User: How does a binder grip a site where a glycine-rich loop offers mostly backbone, with charged side chains around it? The target is UPF0311 protein AS25_09815 from Micrococcaceae, and the binder is an 88-residue minibinder.

Target: MATPQPPVLRHAFTVRVEVAAPLTVGRTAAGTRRVVPITGGAVTGPHGSGRVLPAGADYQVVGAEVSWLEAKYVLELADGHLVYVDNRAVRVASAEDSRAIAQGIPVDPSRVYFRCAPVLTAGEDGPWAWLNRTVFVGTGERDPDCVRLEIFAVQ

Starting binder: SNWFDTLTPEEQRGFFASTLAAAQVFVNEIEAAERAGDSAKARRTARVLHVFVGAYKDALRRAGVPEAEDDRRLVERGERLIFRYLGV

Structure prediction before any mutation:
Amino acid sequence: MATPQPPVLRHAFTVRVEVAAPLTVGRTAAGTRRVVPITGGAVTGPHGSGRVLPAGADYQVVGAEVSWLEAKYVLELADGHLVYVDNRAVRVASAEDSRAIAQGIPVDPSRVYFRCAPVLTAGEDGPWAWLNRTVFVGTGERDPDCVRLEIFAVQ
Amino acid sequence: SNWFDTLTPEEQRGFFASTLAAAQVFVNEIEAAERAGDSAKARRTARVLHVFVGAYKDALRRAGVPEAEDDRRLVERGERLIFRYLGV
């Protein structure tokens, strides 16, 4: 058995991240720097459910076709435990579609490559410590009033 | 995305349990906020509850299973609160 198999992905969470208007710093050599405040949201999943706390932001470098996103925020699960999220993503679309997305104009998701690798952190003594030892990947999609993320555990 | 359909039956049961437990917590929080006269908190919590009720109903439809009476009553109580604060 010399050939390794691809890892199996199991759905873990759906996260809906509500955001405010971007705070645009301006153009840099790397792209347009902006910060998008996170105002709330919800997380659902077979392991647990809860809310997104209004205590974070998405730190973005928006390029012509490629944008780099790093969202940092906290989930409060219904059992009261907190999960820290550091979610790095790439979003790739044509220049026209990327401009539309940056302006909050809807774009057909089939034309957008939006993928993430969230790192989830929980207290080691609580029921969510398994998040600390798991690799996650996900997909992103813009809904009319939020960003929807589907997060999968790599088995 | 139909991630629910990829879950095992045990995982689907876990989803129902976790979603309904969260819905109960948020219903209680909305009602406590009402008693405190904090309509802003009640409205913010209703927005979260609305997501859970929607996710639960979609999952119930996909699973094709009968809804337990207590679960239906919780969801109906949640829907009344959602309508009261969000109008939906």
């Amino acid at each position: 058995m010399a050939t390794p198999q691809p890892p199996v992905l199991r759905h873990a969470f759906t996260v809906r991240v509500e955001v405010a208007a971007p705070l645009t710093v301006g153009r840099t050599a790397a792209g347009t720097r902006r910060v998008v405040p996170i105002t709330g949201g919800a997380v659902t999943g077979p392991h647990g459910s809860g809310r997104v706390l209004p205590a974070g932001a998405d730190y973005q470098v928006v390029g012509a076709e490629v944008s780099w996103l790093e969202a940092k925020y906290v989930l409060e699960l219904a059992d009261g435990h907190l999960v820290y999220v550091d979610n790095r993503a790439v979003r790739v679309a044509s220049a026209e579609d990327s401009r539309a997305i940056a302006q909050g104009i809807p774009v057909d998701p089939s034309r957008v490559y939006f993928r993430c690798a969230p790192v989830l952190t929980a207290g080691e003594d609580g029921p969510w410590a398994w998040l600390n030892r798991t690799v996650f990947v996900g997909t992103g999609e813009r809904d009319p009033d939020c960003v929807r993320l589907e997060i999968f555990a790599v088995q | 995305s139909n991630w629910f359909d990829t879950l095992t039956p045990e995982e689907q049961r876990g989803f129902f349990a976790s979603t309904l437990a969260a819905a109960q917590v948020f219903v209680n929080e909305i009602e406590a906020a009402e008693r405190a006269g904090d309509s802003a908190k009640a409205r913010r919590t209703a927005r979260v509850l609305h997501v859970f009720v929607g996710a639960y109903k979609d999952a119930l439809r996909r699973a094709g299973v009968p809804e337990a009476e207590d679960d239906r009553r919780l969801v109906e109580r949640g829907e009344r609160l959602i309508f009261r604060y969000l109008g939906v």

Reply: Such a surface generally calls for close packing, hydrogen bonds and complementary charges. All structures and binding outcomes here are a model's predictions, not measurements.

User: What does E29Y do in the binder's first helix?

Reply: Predicted affinity is far lower. Binder Glu29 forms a salt bridge with target Arg51, and the mutant has no reliable pose. Tyrosine is bulky and neutral, so losing the charge pair is a likely cause.

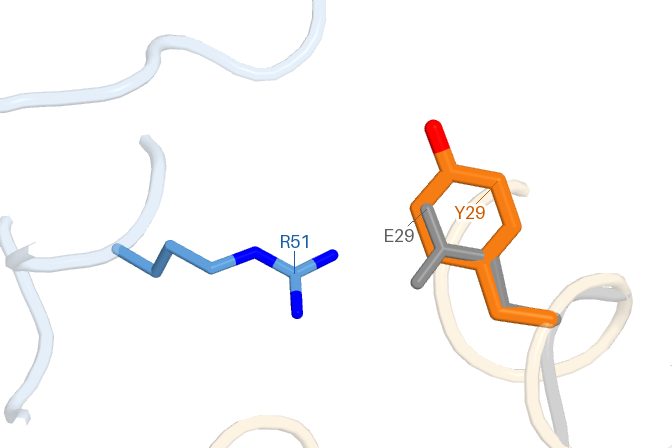
E29Y overlaid on the earlier pose near target Arg51, with the old side chain gray, the new one orange and target residues blue. Here and below, any dashes link polar atoms that lie close in one sampled model; the text follows the consensus of the predictions, so the two can differ.

User: And E29Q, which keeps glutamate's shape?

Reply: Computed binding again goes down sharply, with no dependable placement. Glutamine has the reach for target Arg51 but no charge, which suggests that shape alone is insufficient.

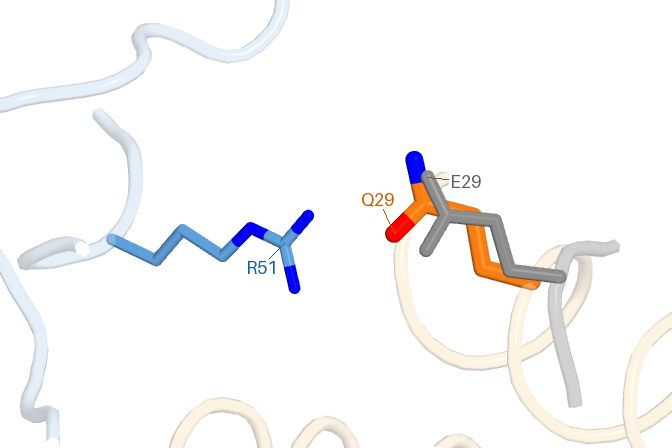
E29Q beside target Arg51.

User: What about R47F in the second helix?

Reply: This mutant is much less likely to bind, by the model. Binder Arg47 only grazes target Glu18, and the mutant's pose is uncertain, so contacts explain little. Longer-range charge attraction may matter.

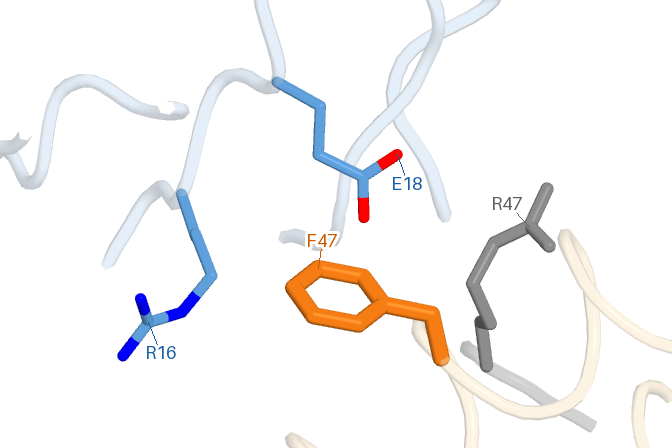
R47F with target Arg16 and Glu18.

User: How does F15I/A22G fare?

Reply: The modelled interface deteriorates severely, leaving no trustworthy pose. In the incumbent, still the starting binder, Phe15 rests against target Gly45 and Pro46, and Ala22 against target Ser49. Both mutations remove packing surface, and glycine may loosen the first helix, but their effects cannot be separated.

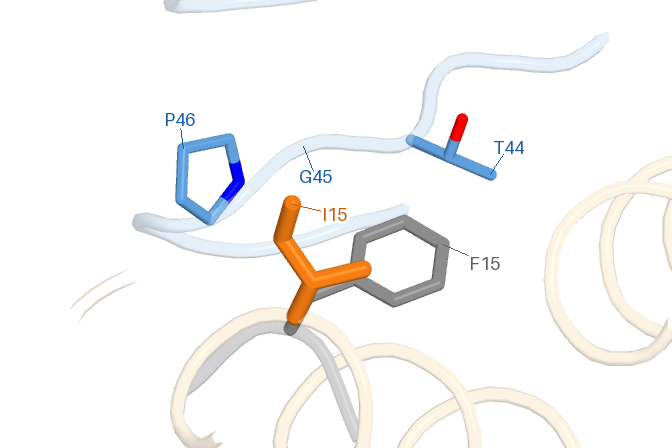
F15I with target Thr44, Gly45 and Pro46.

User: And S18N, between those positions?

Reply: Predicted affinity is about the same, so Ser18 stays. Its hydrogen bond to the target backbone at Gly45 gives way to asparagine's at Pro46 and His47, while binder Arg47 gains a salt bridge to target Glu18. The loop apparently accepts either small polar partner.

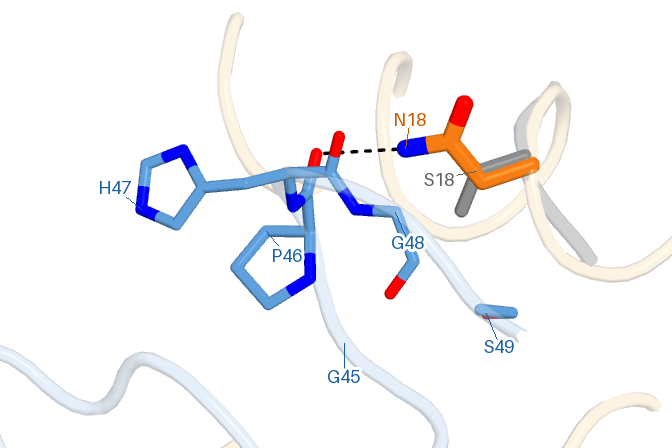
S18N along target residues Gly45 to Ser49.

User: What happens with W3V in the binder's opening loop?

Reply: Computed binding goes up greatly, and this mutant becomes the incumbent. Val3 keeps tryptophan's contact with target His11 and also meets Glu150, though binder Phe15 loses its packing against target Pro46. A compact side chain may fit more easily, but these modest shifts hardly explain so large a gain.

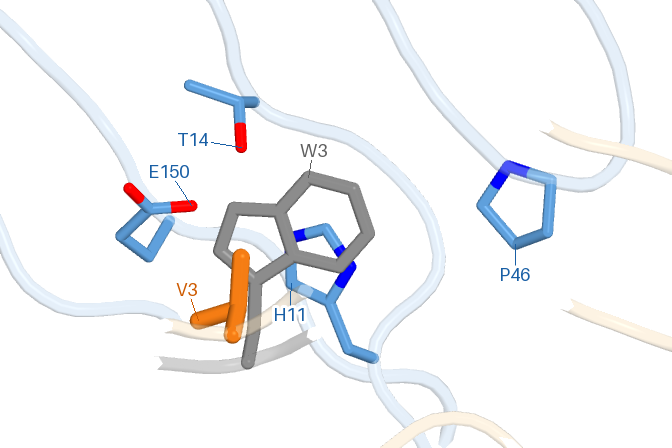
W3V with target His11, Thr14, Pro46 and Glu150.

User: With Val3 in place, what does L7Y do?

Reply: The modelled interface improves, and Tyr7 is carried forward. In the incumbent's loop, Leu7 only brushes target Arg10, His11 and Pro46. Tyrosine lies against His11 and Pro46 and hydrogen-bonds to His11, so its ring and polar tip seem to suit this patch.

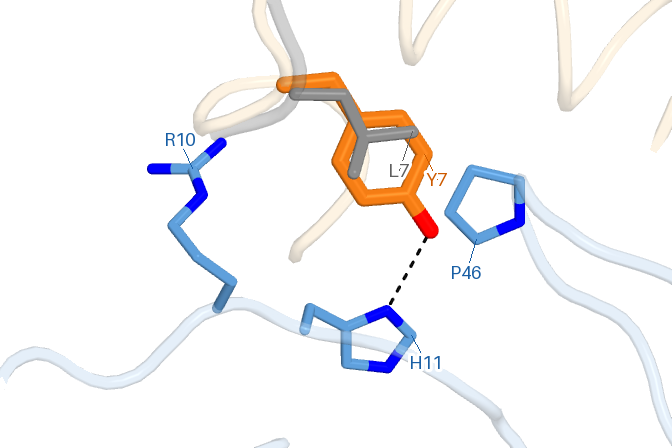
L7Y with target Arg10, His11 and Pro46.

User: And T6W next door?

Reply: Computed binding holds roughly steady, and Thr6 stays. Tryptophan adds contact with target Phe152 without evident benefit. The hydrogen bond to target Arg10 comes from the binder's backbone, which may explain the tolerance.

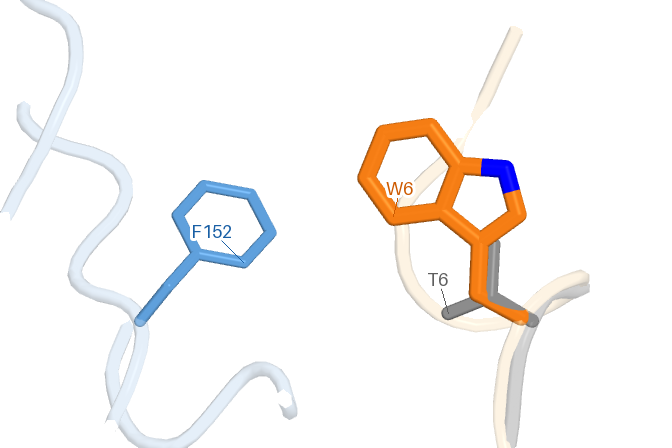
T6W beside target Phe152.

User: What about V3Q/E29Q?

Reply: Predicted affinity is much lower. Binder Gln3 touches target His11 and Phe152, while Gln29 replaces the salt bridge to target Arg51 with a hydrogen bond. Given the earlier result for E29Q alone, lost charge is the likelier cause, although Gln3 may contribute.

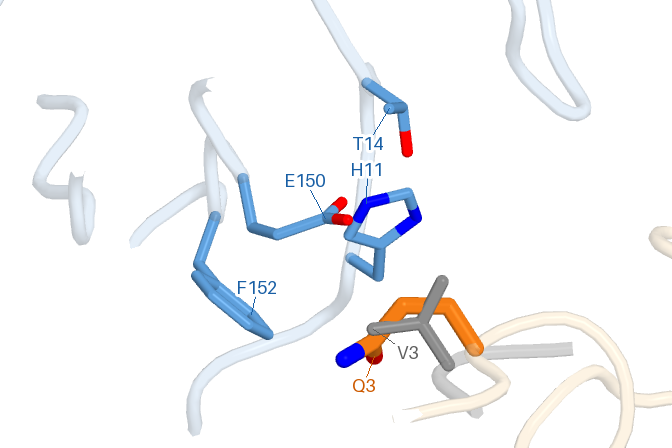
V3Q with target His11, Thr14, Glu150 and Phe152.

User: What does E11K do in the first helix?

Reply: The modelled interface deteriorates greatly. Lys11 still meets target Pro46, but glutamate's salt bridge to target Arg10 disappears, the pose shifts, and binder Thr6 loses its hydrogen bond to that arginine. Like charges probably repel here.

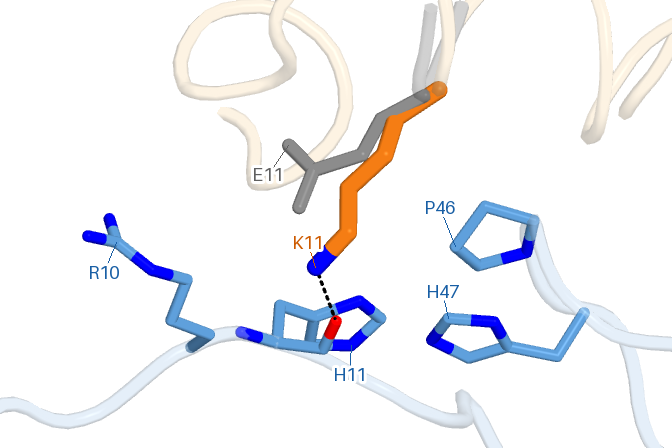
E11K with target Arg10, His11, Pro46 and His47.

User: How does Y7S compare?

Reply: By the model, it is far less likely to bind, and no convincing pose emerges. Serine keeps a hydroxyl but presumably lacks the reach and surface that tyrosine brings to target His11 and Pro46.

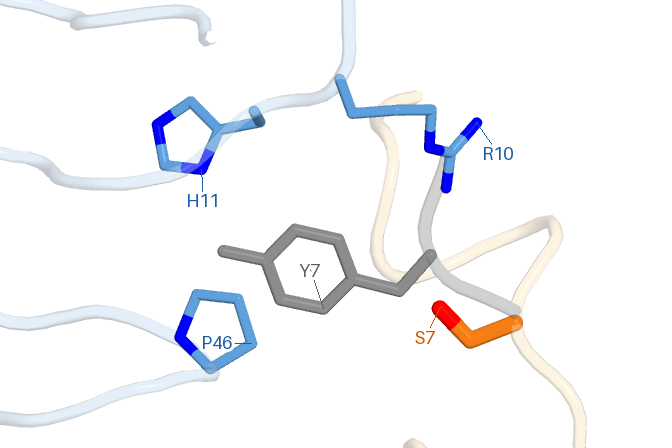
Y7S overlaid on the earlier pose near target Arg10, His11 and Pro46.

User: And V3H/G14T?

Reply: Computed binding goes down steeply. Binder His3 adds contacts with target Glu150 and Phe152, hydrogen-bonding to the former, and binder Thr14 presses on target Pro46 and His47, where glycine hardly reaches the loop. Further along the helix, however, Ser18 loses its hydrogen bond to target Gly45, and Ala22 and Phe26 leave target Ser49 and Gly50. The new contacts may unseat the helix, though neither mutation is tested alone.

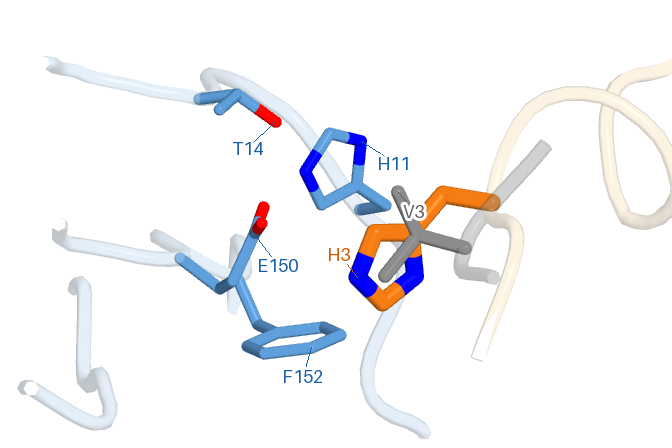
V3H with target His11, Thr14, Glu150 and Phe152.

User: What comes of Y7M/F26Y?

Reply: Predicted affinity is lower. Binder Met7 retains target Pro46 but gives up the packing and hydrogen bond with His11. In the first helix, Tyr26 keeps target Arg51 but loses Gly50, and binder Ala22 parts from target Ser49. Either mutation could be responsible.

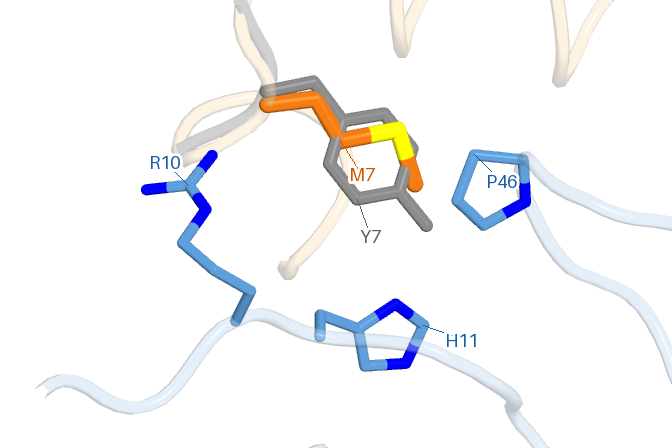
Y7M with target Arg10, His11 and Pro46.

User: What about V51W in the second helix?

Reply: The mutant is about as likely to bind, by the model, so Val51 stays. Tryptophan preserves valine's contacts with target Arg16 and Ala42, reaches Cys146 and hydrogen-bonds to Glu18. There seems to be room for bulk but little reward.

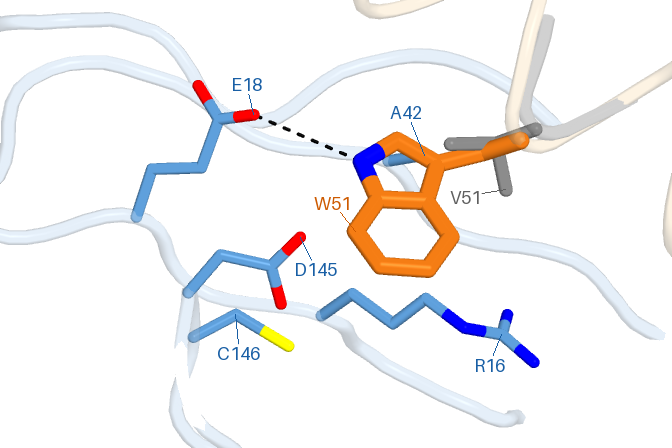
V51W with target Arg16, Glu18, Ala42, Asp145 and Cys146.

User: And F15S?

Reply: The modelled interface deteriorates badly. Phe15 covers target Gly45 and Pro46 in the incumbent, whereas serine scarcely reaches them, and binder Thr6 loses its hydrogen bond to target Arg10. This stretch of loop probably needs a broad nonpolar face against it.

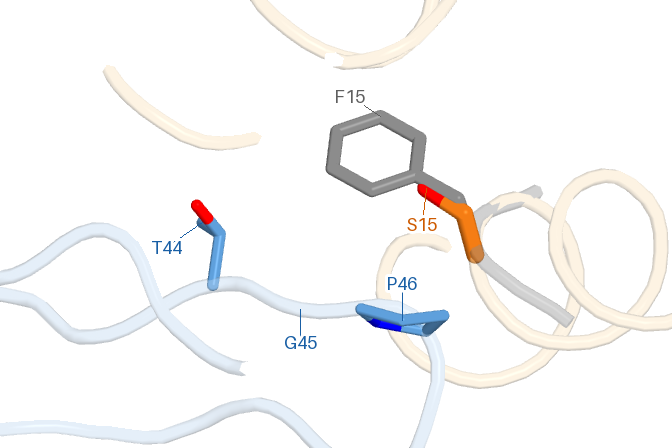
F15S with target Thr44, Gly45 and Pro46.

User: How does G14V/F52N do?

Reply: Predicted affinity is essentially unchanged, and the incumbent stands. In the second helix, Asn52 gives up most of phenylalanine's contact with target Thr44, Ser49 and Gly50. Meanwhile binder Val14 meets target Pro46 and His47, and binder Arg47, Val48 and Ala55 engage target Glu18, Ala42 and Thr44, respectively. Gains and losses may cancel.

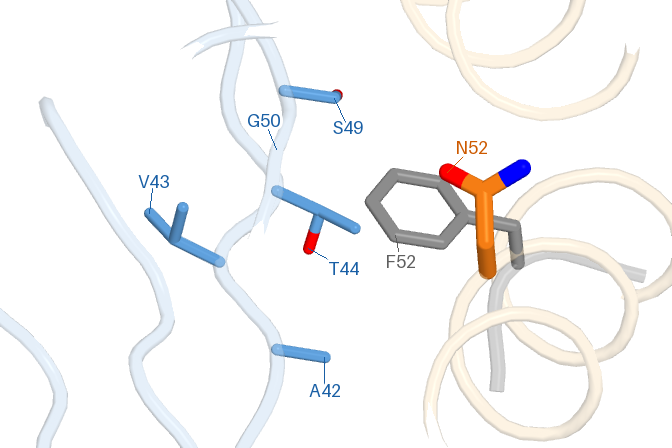
F52N with target Ala42, Val43, Thr44, Ser49 and Gly50.

User: And A21Q/F52I?

Reply: Predicted affinity is higher, and both mutations are kept. Binder Ala21 has no consistent partner, whereas Gln21 reaches from the first helix to target Ala78. Ile52 only skims the surface that phenylalanine covers, but binder Arg47 gains a salt bridge to target Glu18, and Val48 settles against target Ala42. Both contacts also appear in the Asn52 mutant, so a smaller residue may let the second helix sit differently. Neither mutation can take the credit alone.

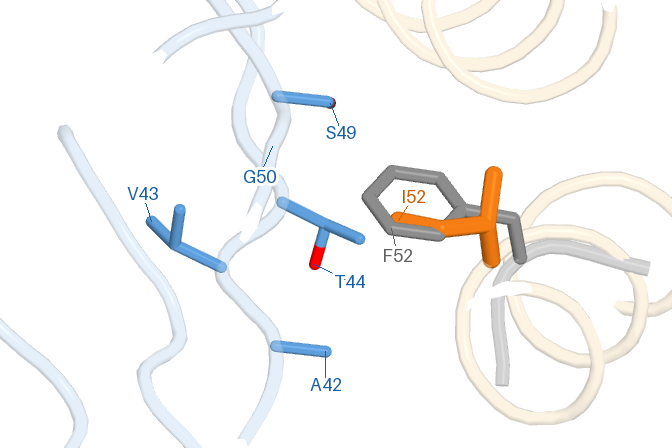
F52I with target Ala42, Val43, Thr44, Ser49 and Gly50.

User: Which design ranks highest overall?

Reply: W3V/L7Y/A21Q/F52I does, with a confidently modelled interface and far higher predicted affinity than the start.

Its sequence: SNVFDTYTPEEQRGFFASTLQAAQVFVNEIEAAERAGDSAKARRTARVLHVIVGAYKDALRRAGVPEAEDDRRLVERGERLIFRYLGV

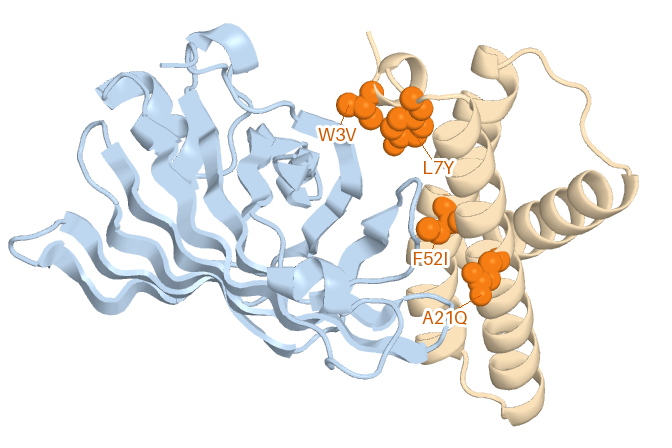
The final complex, with the target pale blue, the binder pale orange and side chains that differ from the start as orange spheres.

User: So what does this target want from a binder?

Reply: The predictions favor acidic residues at binder positions 11 and 29, facing target Arg10 and Arg51, and arginine at 47, facing target Glu18. Along the glycine-rich loop, they favor a helix bearing aromatic Phe15 and a small polar residue at 18, with Ala22 and Phe26 continuing the packing. Near target His11, they prefer compact valine at binder position 3 and tyrosine at 7. Gln21 and Ile52 are favored as a pair.

They argue against neutralizing or reversing the paired charges, and against shrinking binder positions 7 or 15 to serine. Extra contacts alone are a poor guide: tryptophan at 6 or 51 adds no predicted affinity, and local gains can accompany losses further along the helix.